The target is the bacterial CRISPR-associated endoribonuclease Cas2: MRDLILNKYELMWMMVLFDLPVIEKKERKDATEFRKFLLDNGFSMVQYSIYTKLFSGKDACEKYYKMIHDNLPTKGKVDIITITDRQYGNIISYNAGEKRQKKQPEQFLLF

The starting binder is a nanobody, numbered sequentially along its chain: EVQLQASGGGFVQPGGSLRLSCAASGSTSPLALMGWFRQAPGKEREFVSAIKTVYRPRSYYADSVKGRFTISRDNSKNTVYLQMNSLRAEDTATYYCAPADLADSDDDYDYWGQGTQVTVSS

Co-folded model of the target and the binder:
């Protein structure tokens, strides 16, 4: 009985990172549609242009690779990174405001 | 839900300069991809410039403004600026700011706020 619970698929995170042009009206519409497509398919925004979704295994990821490929915008770059849940949990995050302000004096406050 | 309000417009002579500001209100604290658009009477709204501050950061400019306009962001104030130099009569328009990837959704009734009028005349 417990063997079914312990026989887990390795959980996977798919991260979709995109850099889409926004000068032309069609480009902006395509970018909006791609972002909406990701949201409608269960992705969540982590940061602008970075969307993630948790999957129950590699087979589920493969279905989504094909789906994303079939819905790519015509211009720009889309990168897809798949990592294990263990790798995702090992992400090291810093509060850039606290650390960068100590190491970047006011002359770097351009943005 | 987010409202963006453009300000800083005015009257200038050709060759003059203006700096526009875009302040965010509502839930969006980072202005990750903010754009400037303009609309002259009787014409369609057109893209002017945008700034992207995350994942492959960059600035975008319409060909008609490259070299004359500079977009920037002040992270401490959640404000995006458009520095407009060497202004020409054809820059006369109402200027709006908006999230650039949402600006031309299929919803033709997006409200971009009042905008700010820029008038360049001799």
């Amino acid at each position: 009985m417990r063997d079914l619970i312990l026989n887990k698929y390795e959980l996977m995170w798919m991260m979709v990172l995109f850099d889409l042009p926004v000068i032309e009206k069609k480009e902006r519409k395509d970018a909006t549609e791609f972002r909406k497509f990701l949201l409608d398919n269960g992705f969540s925004m982590v940061q602008y242009s970075i969307y993630t979704k948790l999957f129950s295994g590699k087979d589920a990821c493969e279905k989504y690779y094909k789906m994303i490929h079939d819905n790519l915008p015509t211009k720009g770059k889309v990168d897809i990174i798949t990592i294990t849940d263990r790798q995702y949990g090992n992400i090291i995050s810093y509060n850039a405001g606290e650390k960068r302000q100590k190491k970047q004096p006011e002359q770097f406050l351009l943005f | 839900e987010v409202q963006l309000q453009a300000s800083g417009g005015g009257f200038v002579q050709p060759g003059g300069s203006l700096r526009l500001s875009c302040a965010a209100s509502g839930s969006t604290s980072p202005l990750a991809l903010m754009g400037w658009f303009r609309q002259a009477p009787g014409k369609e709204r057109e893209f002017v410039s945008a700034i992207k501050t995350v994942y492959r950061p960059r600035s975008y400019y319409a060909d008609s403004v490259k070299g004359r306009f500079t977009i920037s962001r002040d992270n401490s104030k959640n404000t995006v600026y458009l520095q407009m130099n060497s202004l020409r009569a054809e820059d006369t328009a109402t200027y709006y700011c908006a999230p650039a990837d949402l600006a031309d959704s299929d919803d033709d009734y997006d409200y971009w706020g009042q905008g700010t009028q820029v008038t360049v005349s001799s």

The target site spans strand residues Leu17 to Asp19, Gln47, Ile50, Lys77 and Asp79, loop residues Leu20 to Ile23, Tyr48 and Ser49, and helix residues Arg28, Lys29, Thr32 and Arg35. Every structure and outcome here is computed, not measured. Each variant is made from, and compared with, the best design so far, called the incumbent.

## Variant 1: positions 32 and 102

The starting binder has no reliable placement, so its contacts are unknown. Does changing its alanine 32 to tyrosine (CDR1) and leucine 102 to histidine (CDR3) weaken the interaction?

Prediction: Yes, it weakens. The variant cannot be placed reliably either, leaving no contacts to explain why.

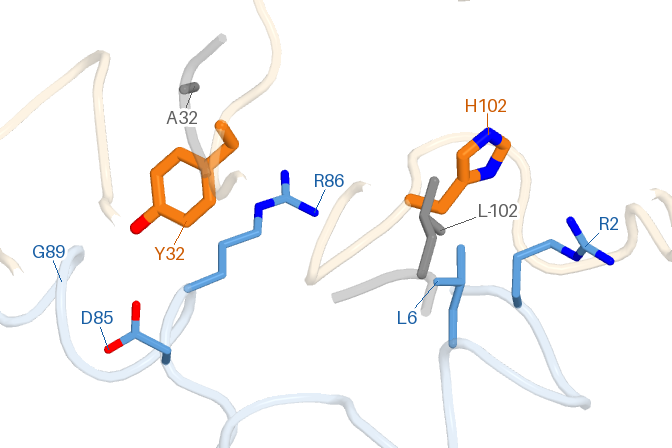
Alanine 32 to tyrosine and leucine 102 to histidine are overlaid with target Arg2, Leu6 and Arg86, with old side chains gray, new ones orange and target residues blue. Throughout, dashed lines are the polar contacts of just the one model drawn; some don't hold up in repeat predictions, and the text doesn't count them.

## Variant 2: positions 101 and 103

In the still unplaced binder, CDR3 takes aspartate 101 to tyrosine and alanine 103 to tryptophan. Does this weaken or strengthen binding?

Prediction: It strengthens binding, and this becomes the incumbent. Trp103 rests against target Val22 and Arg28, while Tyr101 grazes target Arg35 and Tyr48. The broad tryptophan ring plausibly provides an anchor, though neither substitution is tested alone.

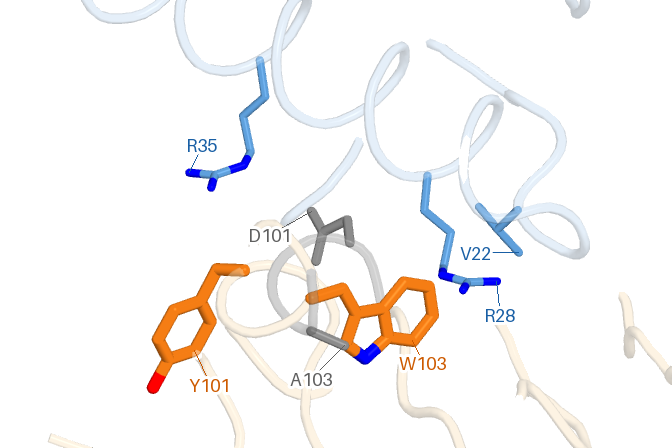
Aspartate 101 to tyrosine and alanine 103 to tryptophan are overlaid with target Val22, Arg28 and Arg35.

## Variant 3: positions 29 and 53

Binder Ser29 (CDR1) brushes target Val46, Gln47 and Tyr48; binder Thr53 (CDR2) has no lasting contact. Do serine 29 to glutamate and threonine 53 to aspartate leave affinity intact?

Prediction: No, affinity drops sharply. The binder loses its defined placement, which such faint contacts do not explain.

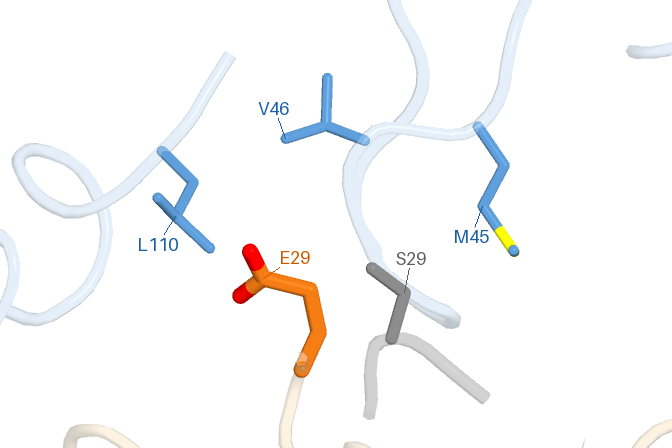
Serine 29 to glutamate is overlaid with target Met45, Val46 and Leu110.

## Variant 4: positions 52 and 106

Binder Lys52 (CDR2) salt-bridges target Asp19 and hydrogen-bonds to the target's Phe18 backbone. Binder Asp106 (CDR3) pairs with target Lys25. Is a variant with lysine 52 to leucine and aspartate 106 to glutamate worth pursuing?

Prediction: No, it binds far worse, with no dependable pose. Leucine can make neither of lysine's polar bonds, so it is the likelier cause, although the longer acid may contribute.

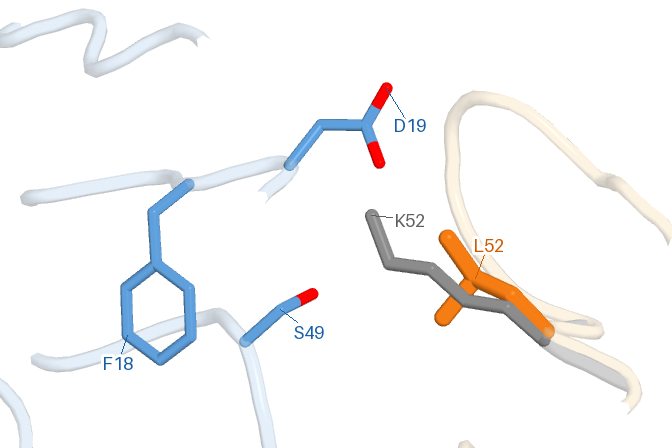
Lysine 52 to leucine is overlaid with target Phe18, Asp19 and Ser49.

## Variant 5: position 54

Binder Val54, in CDR2, lies against target Gln47. Does valine 54 to aspartate leave binding unchanged?

Prediction: No, binding rises greatly, giving a new incumbent. Asp54 sits against target Gln47 and Ser49, hydrogen-bonding to the backbone of Tyr48 and Ser49 and to the Ser49 side chain. A short carboxylate suits a loop offering backbone amides and a hydroxyl, which valine cannot bond with. This apparently outweighs binder Lys52 losing its bond to target Phe18.

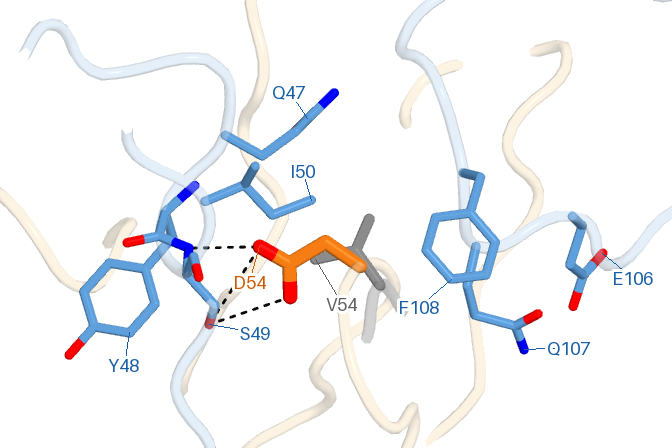
Valine 54 to aspartate is shown with target Gln47, Tyr48, Ser49 and Ile50.

## Variant 6: positions 53 and 54

Binder Asp54 holds the target's Tyr48–Ser49 loop, while its neighbor Thr53 has no regular partner. Do threonine 53 to histidine and aspartate 54 to glutamine impair binding?

Prediction: Yes, severely. The pose moves, His53 finds no partner, and Gln54 bonds to target Gln47 instead of the loop. The longer, neutral side chain probably fits poorly, but histidine may share the blame.

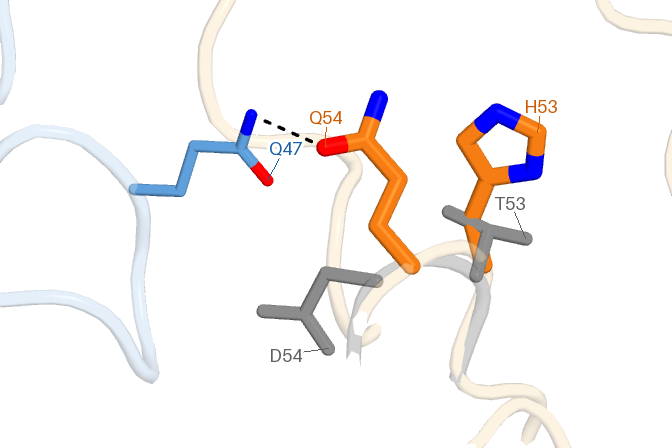
Aspartate 54 to glutamine and threonine 53 to histidine are overlaid with target Gln47.

## Variant 7: positions 54 and 57

Binder Pro57, also in CDR2, lacks a consistent contact, unlike the hydrogen-bonded Asp54. Do aspartate 54 to phenylalanine and proline 57 to leucine weaken the interaction?

Prediction: Yes, greatly. Phe54 leans on target Gln47 and Ile50, Leu57 stays unengaged, and binder Tyr55 no longer nestles against target Asp79. Nonpolar contact seems a poor replacement for hydrogen bonds, though losing proline may also loosen CDR2.

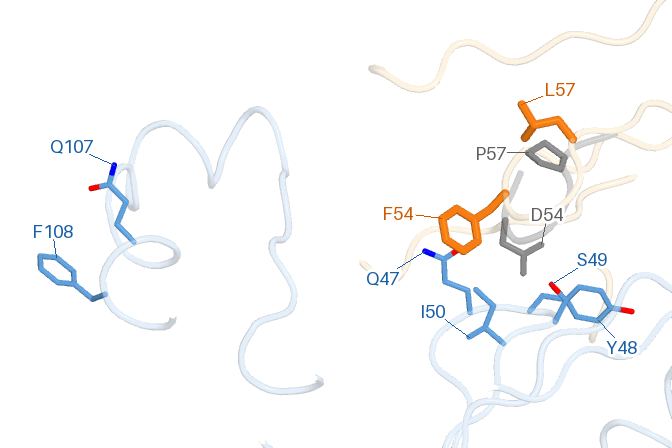
Aspartate 54 to phenylalanine and proline 57 to leucine are shown with target Gln47 to Ile50.

## Variant 8: positions 53 and 55

Binder Tyr55 (CDR2) lies against target Leu17, Phe18, Asp19, Ile50 and Asp79, hydrogen-bonding to the last. Binder Thr53 remains unpartnered. Do threonine 53 to valine and tyrosine 55 to methionine weaken or strengthen binding?

Prediction: They weaken it greatly. In an altered pose, Val53 is idle and Met55 touches target Ile50 and Gln47, bonding to the latter through its backbone. Losing tyrosine's ring and hydroxyl is a plausible cause, but is not isolated.

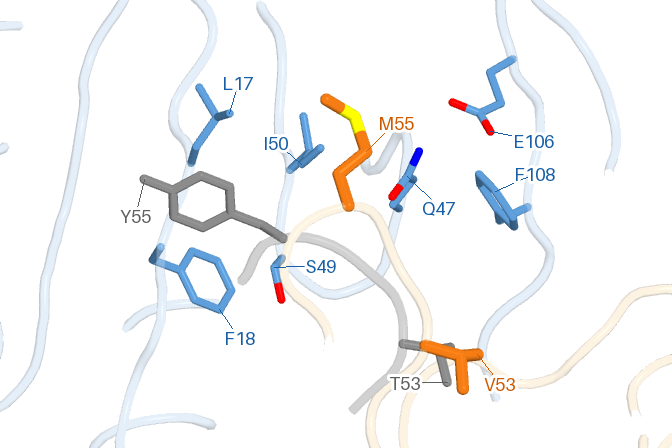
Tyrosine 55 to methionine and threonine 53 to valine are shown with target Leu17, Phe18, Gln47 and Ile50.

## Variant 9: positions 55 and 104

Binder Tyr55 covers the target's strands, and binder Asp104 (CDR3) hydrogen-bonds to target Thr32. Do tyrosine 55 to isoleucine and aspartate 104 to glutamate leave affinity intact?

Prediction: No, affinity falls steeply. The binder repositions, with Ile55 touching target Ile50 and bonding through its backbone to target Gln47. Glu104 meets target Thr32 without a hydrogen bond. Either change could matter, but hydrophobicity alone seems insufficient at 55.

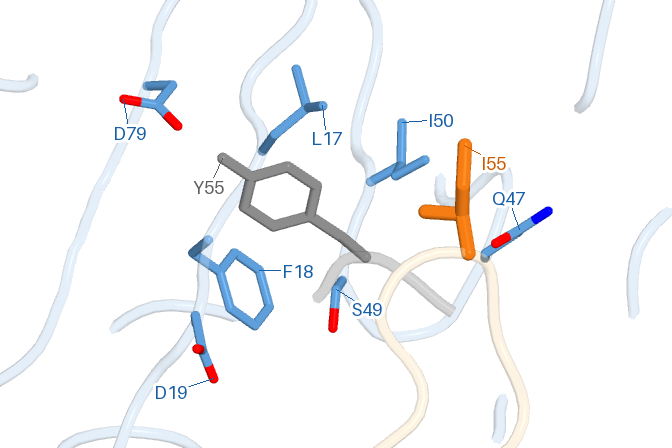
Tyrosine 55 to isoleucine is shown with target Leu17, Phe18, Ile50 and Asp79.

## Variant 10: positions 33 and 55

Binder Leu33 (CDR1) rests on target Tyr48, and binder Tyr55 reaches target Asp79. Is a variant with leucine 33 to tyrosine and tyrosine 55 to asparagine worth pursuing?

Prediction: No, it binds much worse. In a displaced pose, Tyr33 adds contact with target Val22. Asn55 touches target Leu17 and Ile50 and bonds to the Phe18 backbone, but misses Asp79. Every replacement at 55 loses that link, suggesting tyrosine's reach matters, although each comes with another substitution.

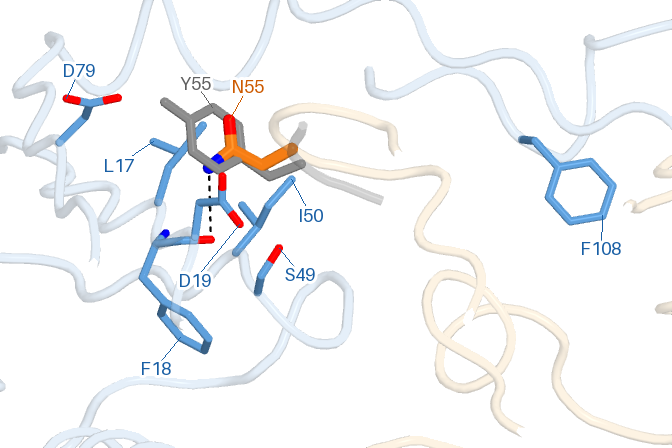
Tyrosine 55 to asparagine is shown with target Leu17, Phe18, Ile50 and Asp79.

## Variant 11: position 101

Binder Tyr101 only skims target Arg35 and Tyr48. Does tyrosine 101 to tryptophan leave binding unchanged?

Prediction: Yes, essentially unchanged, so the incumbent stays. Trp101 just grazes target Arg35, suggesting that neither ring contributes much.

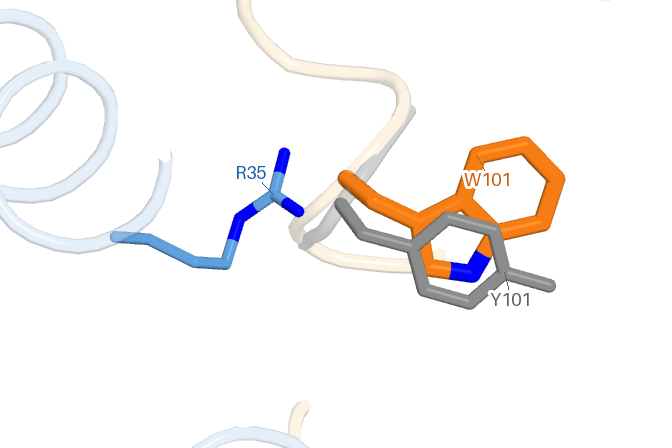
Tyrosine 101 to tryptophan is shown with target Arg35.

## Variant 12: position 53

Binder Thr53 makes no persistent contact with the target. Does threonine 53 to tyrosine impair binding?

Prediction: Yes, heavily. Tyr53 gains no partner, yet the pose changes: binder Asp54 loses close contact with target Ser49, and binder Tyr55 loses target Phe18 and its bond to Asp79. Threonine may support the shape of CDR2, so earlier changes at 53 may also have done harm.

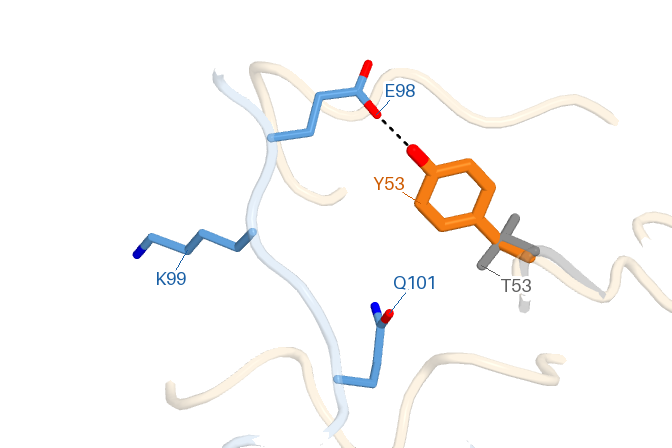
Threonine 53 to tyrosine is overlaid with target Glu98, Lys99 and Gln101.

## Variant 13: positions 30 and 54

Binder Pro30 (CDR1) contacts target Gln47, as does binder Asp54 beside its loop hydrogen bonds. Do proline 30 to asparagine and aspartate 54 to phenylalanine weaken the interaction?

Prediction: Yes, considerably. Asn30 loses touch with the target, and Phe54 again trades hydrogen bonds for contact with target Gln47 and Ile50. A similar result with a different companion points toward phenylalanine without proving it responsible.

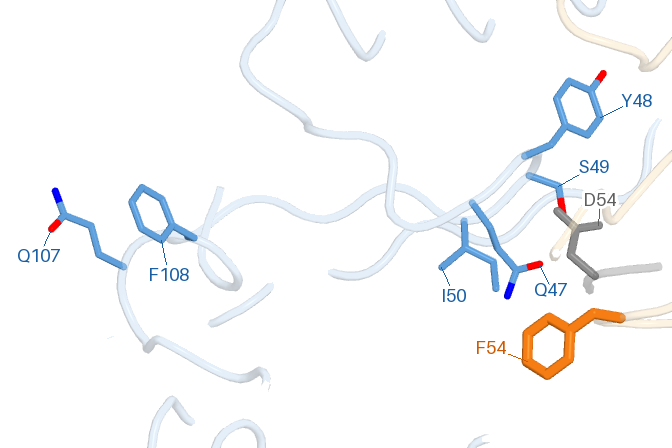
Aspartate 54 to phenylalanine is shown with target Gln47 to Ile50.

## Variant 14: positions 100 and 101

In CDR3, binder Ala100 sits against target Tyr48, and binder Tyr101 brushes target Arg35 and Tyr48. Do alanine 100 to proline and tyrosine 101 to glutamate weaken or strengthen binding?

Prediction: They strengthen it, and both enter the incumbent. Pro100 keeps the Tyr48 contact and Glu101 salt-bridges Arg35. Binder Lys52 also gains target Tyr48, and binder Tyr60 bonds to the target's Leu20 backbone. Charge pairing and a stiffer loop could both help; their shares are unknown.

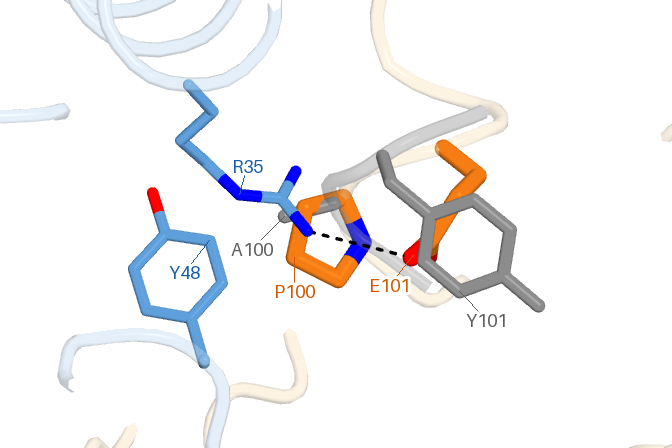
Alanine 100 to proline and tyrosine 101 to glutamate are shown with target Arg35 and Tyr48.

## Variant 15: positions 29 and 33

Binder Ser29 now has no stable contact, while binder Leu33 meets target Tyr48. Do serine 29 to phenylalanine and leucine 33 to valine leave affinity intact?

Prediction: No, affinity drops sharply. Phe29 scarcely reaches target Val46, and Val33 keeps Tyr48. However, binder Lys52 loses target Tyr48, and binder Asp104 loses its bond to target Thr32. The shorter valine or bulkier phenylalanine may unsettle neighboring loops.

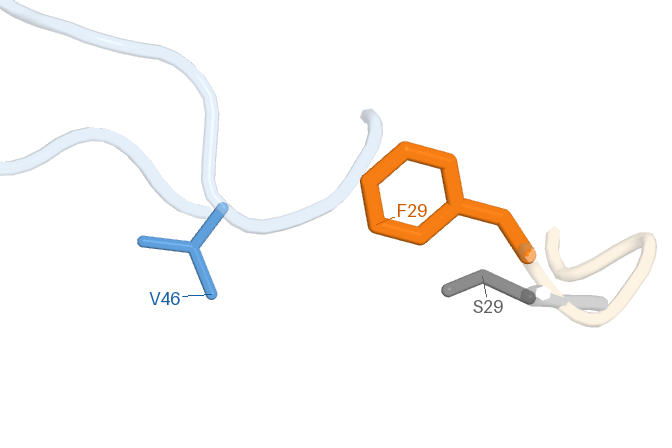
Serine 29 to phenylalanine is overlaid with target Val46.

## Variant 16: positions 54 and 101

Binder Asp54 bonds to the target's Tyr48–Ser49 loop, and binder Glu101 pairs with target Arg35. Is a variant with aspartate 54 to alanine and glutamate 101 to aspartate worth pursuing?

Prediction: No, it binds far worse. Asp101 preserves the salt bridge, whereas Ala54 retains only contact with target Gln47. The missing hydrogen bonds at 54 are the likelier explanation.

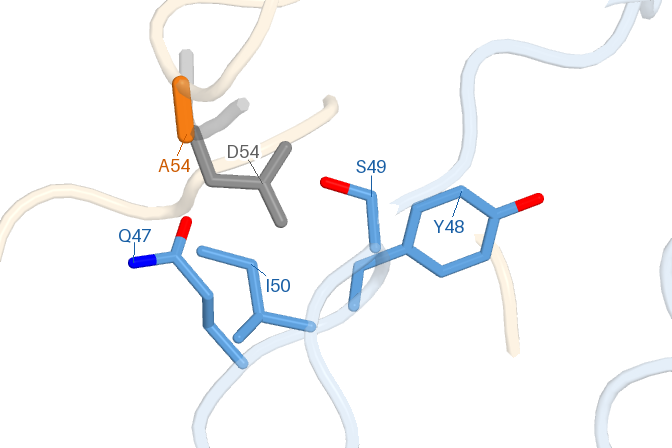
Aspartate 54 to alanine is shown with target Gln47 to Ile50.

## Variant 17: position 32

Binder Ala32 lightly touches target Gln47 and Tyr48. Does alanine 32 to methionine leave binding unchanged?

Prediction: No, binding goes down. Met32 makes fuller contact with target Gln47, so the contacts do not explain the decline. Larger side chains may simply crowd this position.

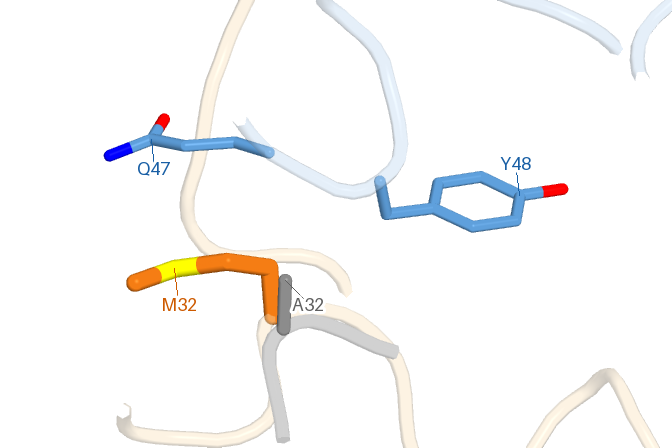
Alanine 32 to methionine is shown with target Gln47 and Tyr48.

## Variant 18: position 56

Binder Arg56 (CDR2) lies against target Asp19 and salt-bridges target Asp79, but sits near the positive target Lys77. Does arginine 56 to histidine impair binding?

Prediction: No, binding is about the same, and the incumbent stays. His56 keeps the Asp19 contact. Losing an attraction and a repulsion together may roughly cancel out.

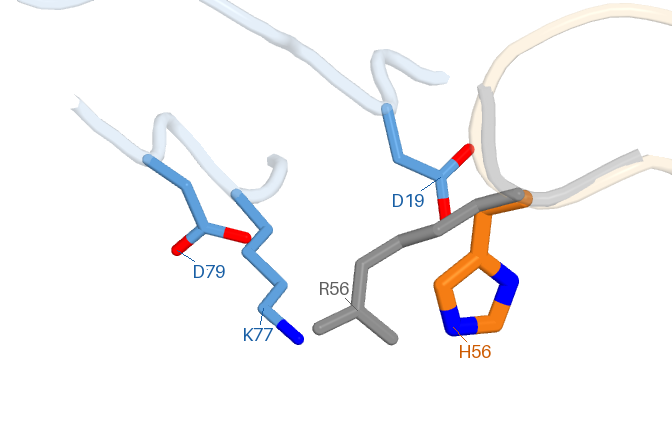
Arginine 56 to histidine is shown with target Asp19, Lys77 and Asp79.

## The resulting design

The best design is variant 14, with a confidently modelled interface and far better predicted binding than the start. It carries valine 54 to aspartate, alanine 100 to proline, aspartate 101 to glutamate (by way of tyrosine) and alanine 103 to tryptophan.

Its sequence is: EVQLQASGGGFVQPGGSLRLSCAASGSTSPLALMGWFRQAPGKEREFVSAIKTDYRPRSYYADSVKGRFTISRDNSKNTVYLQMNSLRAEDTATYYCAPPELWDSDDDYDYWGQGTQVTVSS

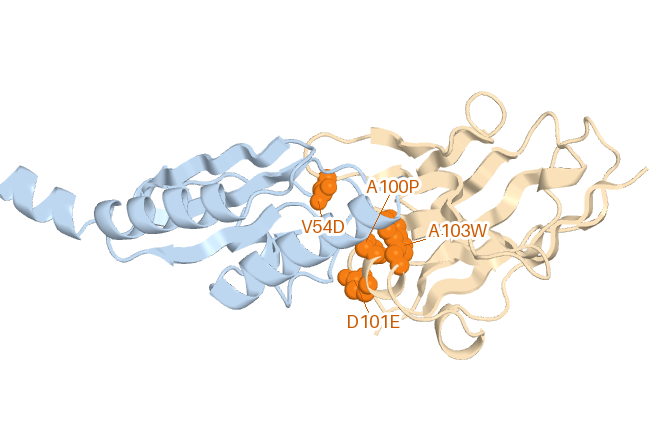
The whole complex shows the target in pale blue, the binder in pale orange and side chains that differ from the start as orange spheres.

## What this target wants

The predictions favor a precisely fitted CDR2. The clearest preference is aspartate at binder position 54, hydrogen-bonding to the target's Tyr48–Ser49 loop. Beside it, Tyr55 offers a ring to target Leu17, Phe18 and Ile50 and a hydroxyl to Asp79. Binder Lys52 and Arg58 supply positive charge to target Asp19, while position 56 accepts arginine or histidine.

In CDR3, the favored combination is Pro100 against target Tyr48, an acid at 101 facing target Arg35, Trp103 over target Val22 and Arg28, and Asp104 bonded to target Thr32. Binder Leu33 also supports target Tyr48, and framework residues Phe37, Phe47 and Tyr60 lay aromatic rings against target Arg28, Ile23 and Val22.

The predictions argue against enlarging binder Ala32, replacing Thr53 despite its lack of contacts, or giving up the polar bonds at 54. On the less direct evidence of paired substitutions, they also favor keeping binder Ser29, Leu33, Lys52 and Tyr55.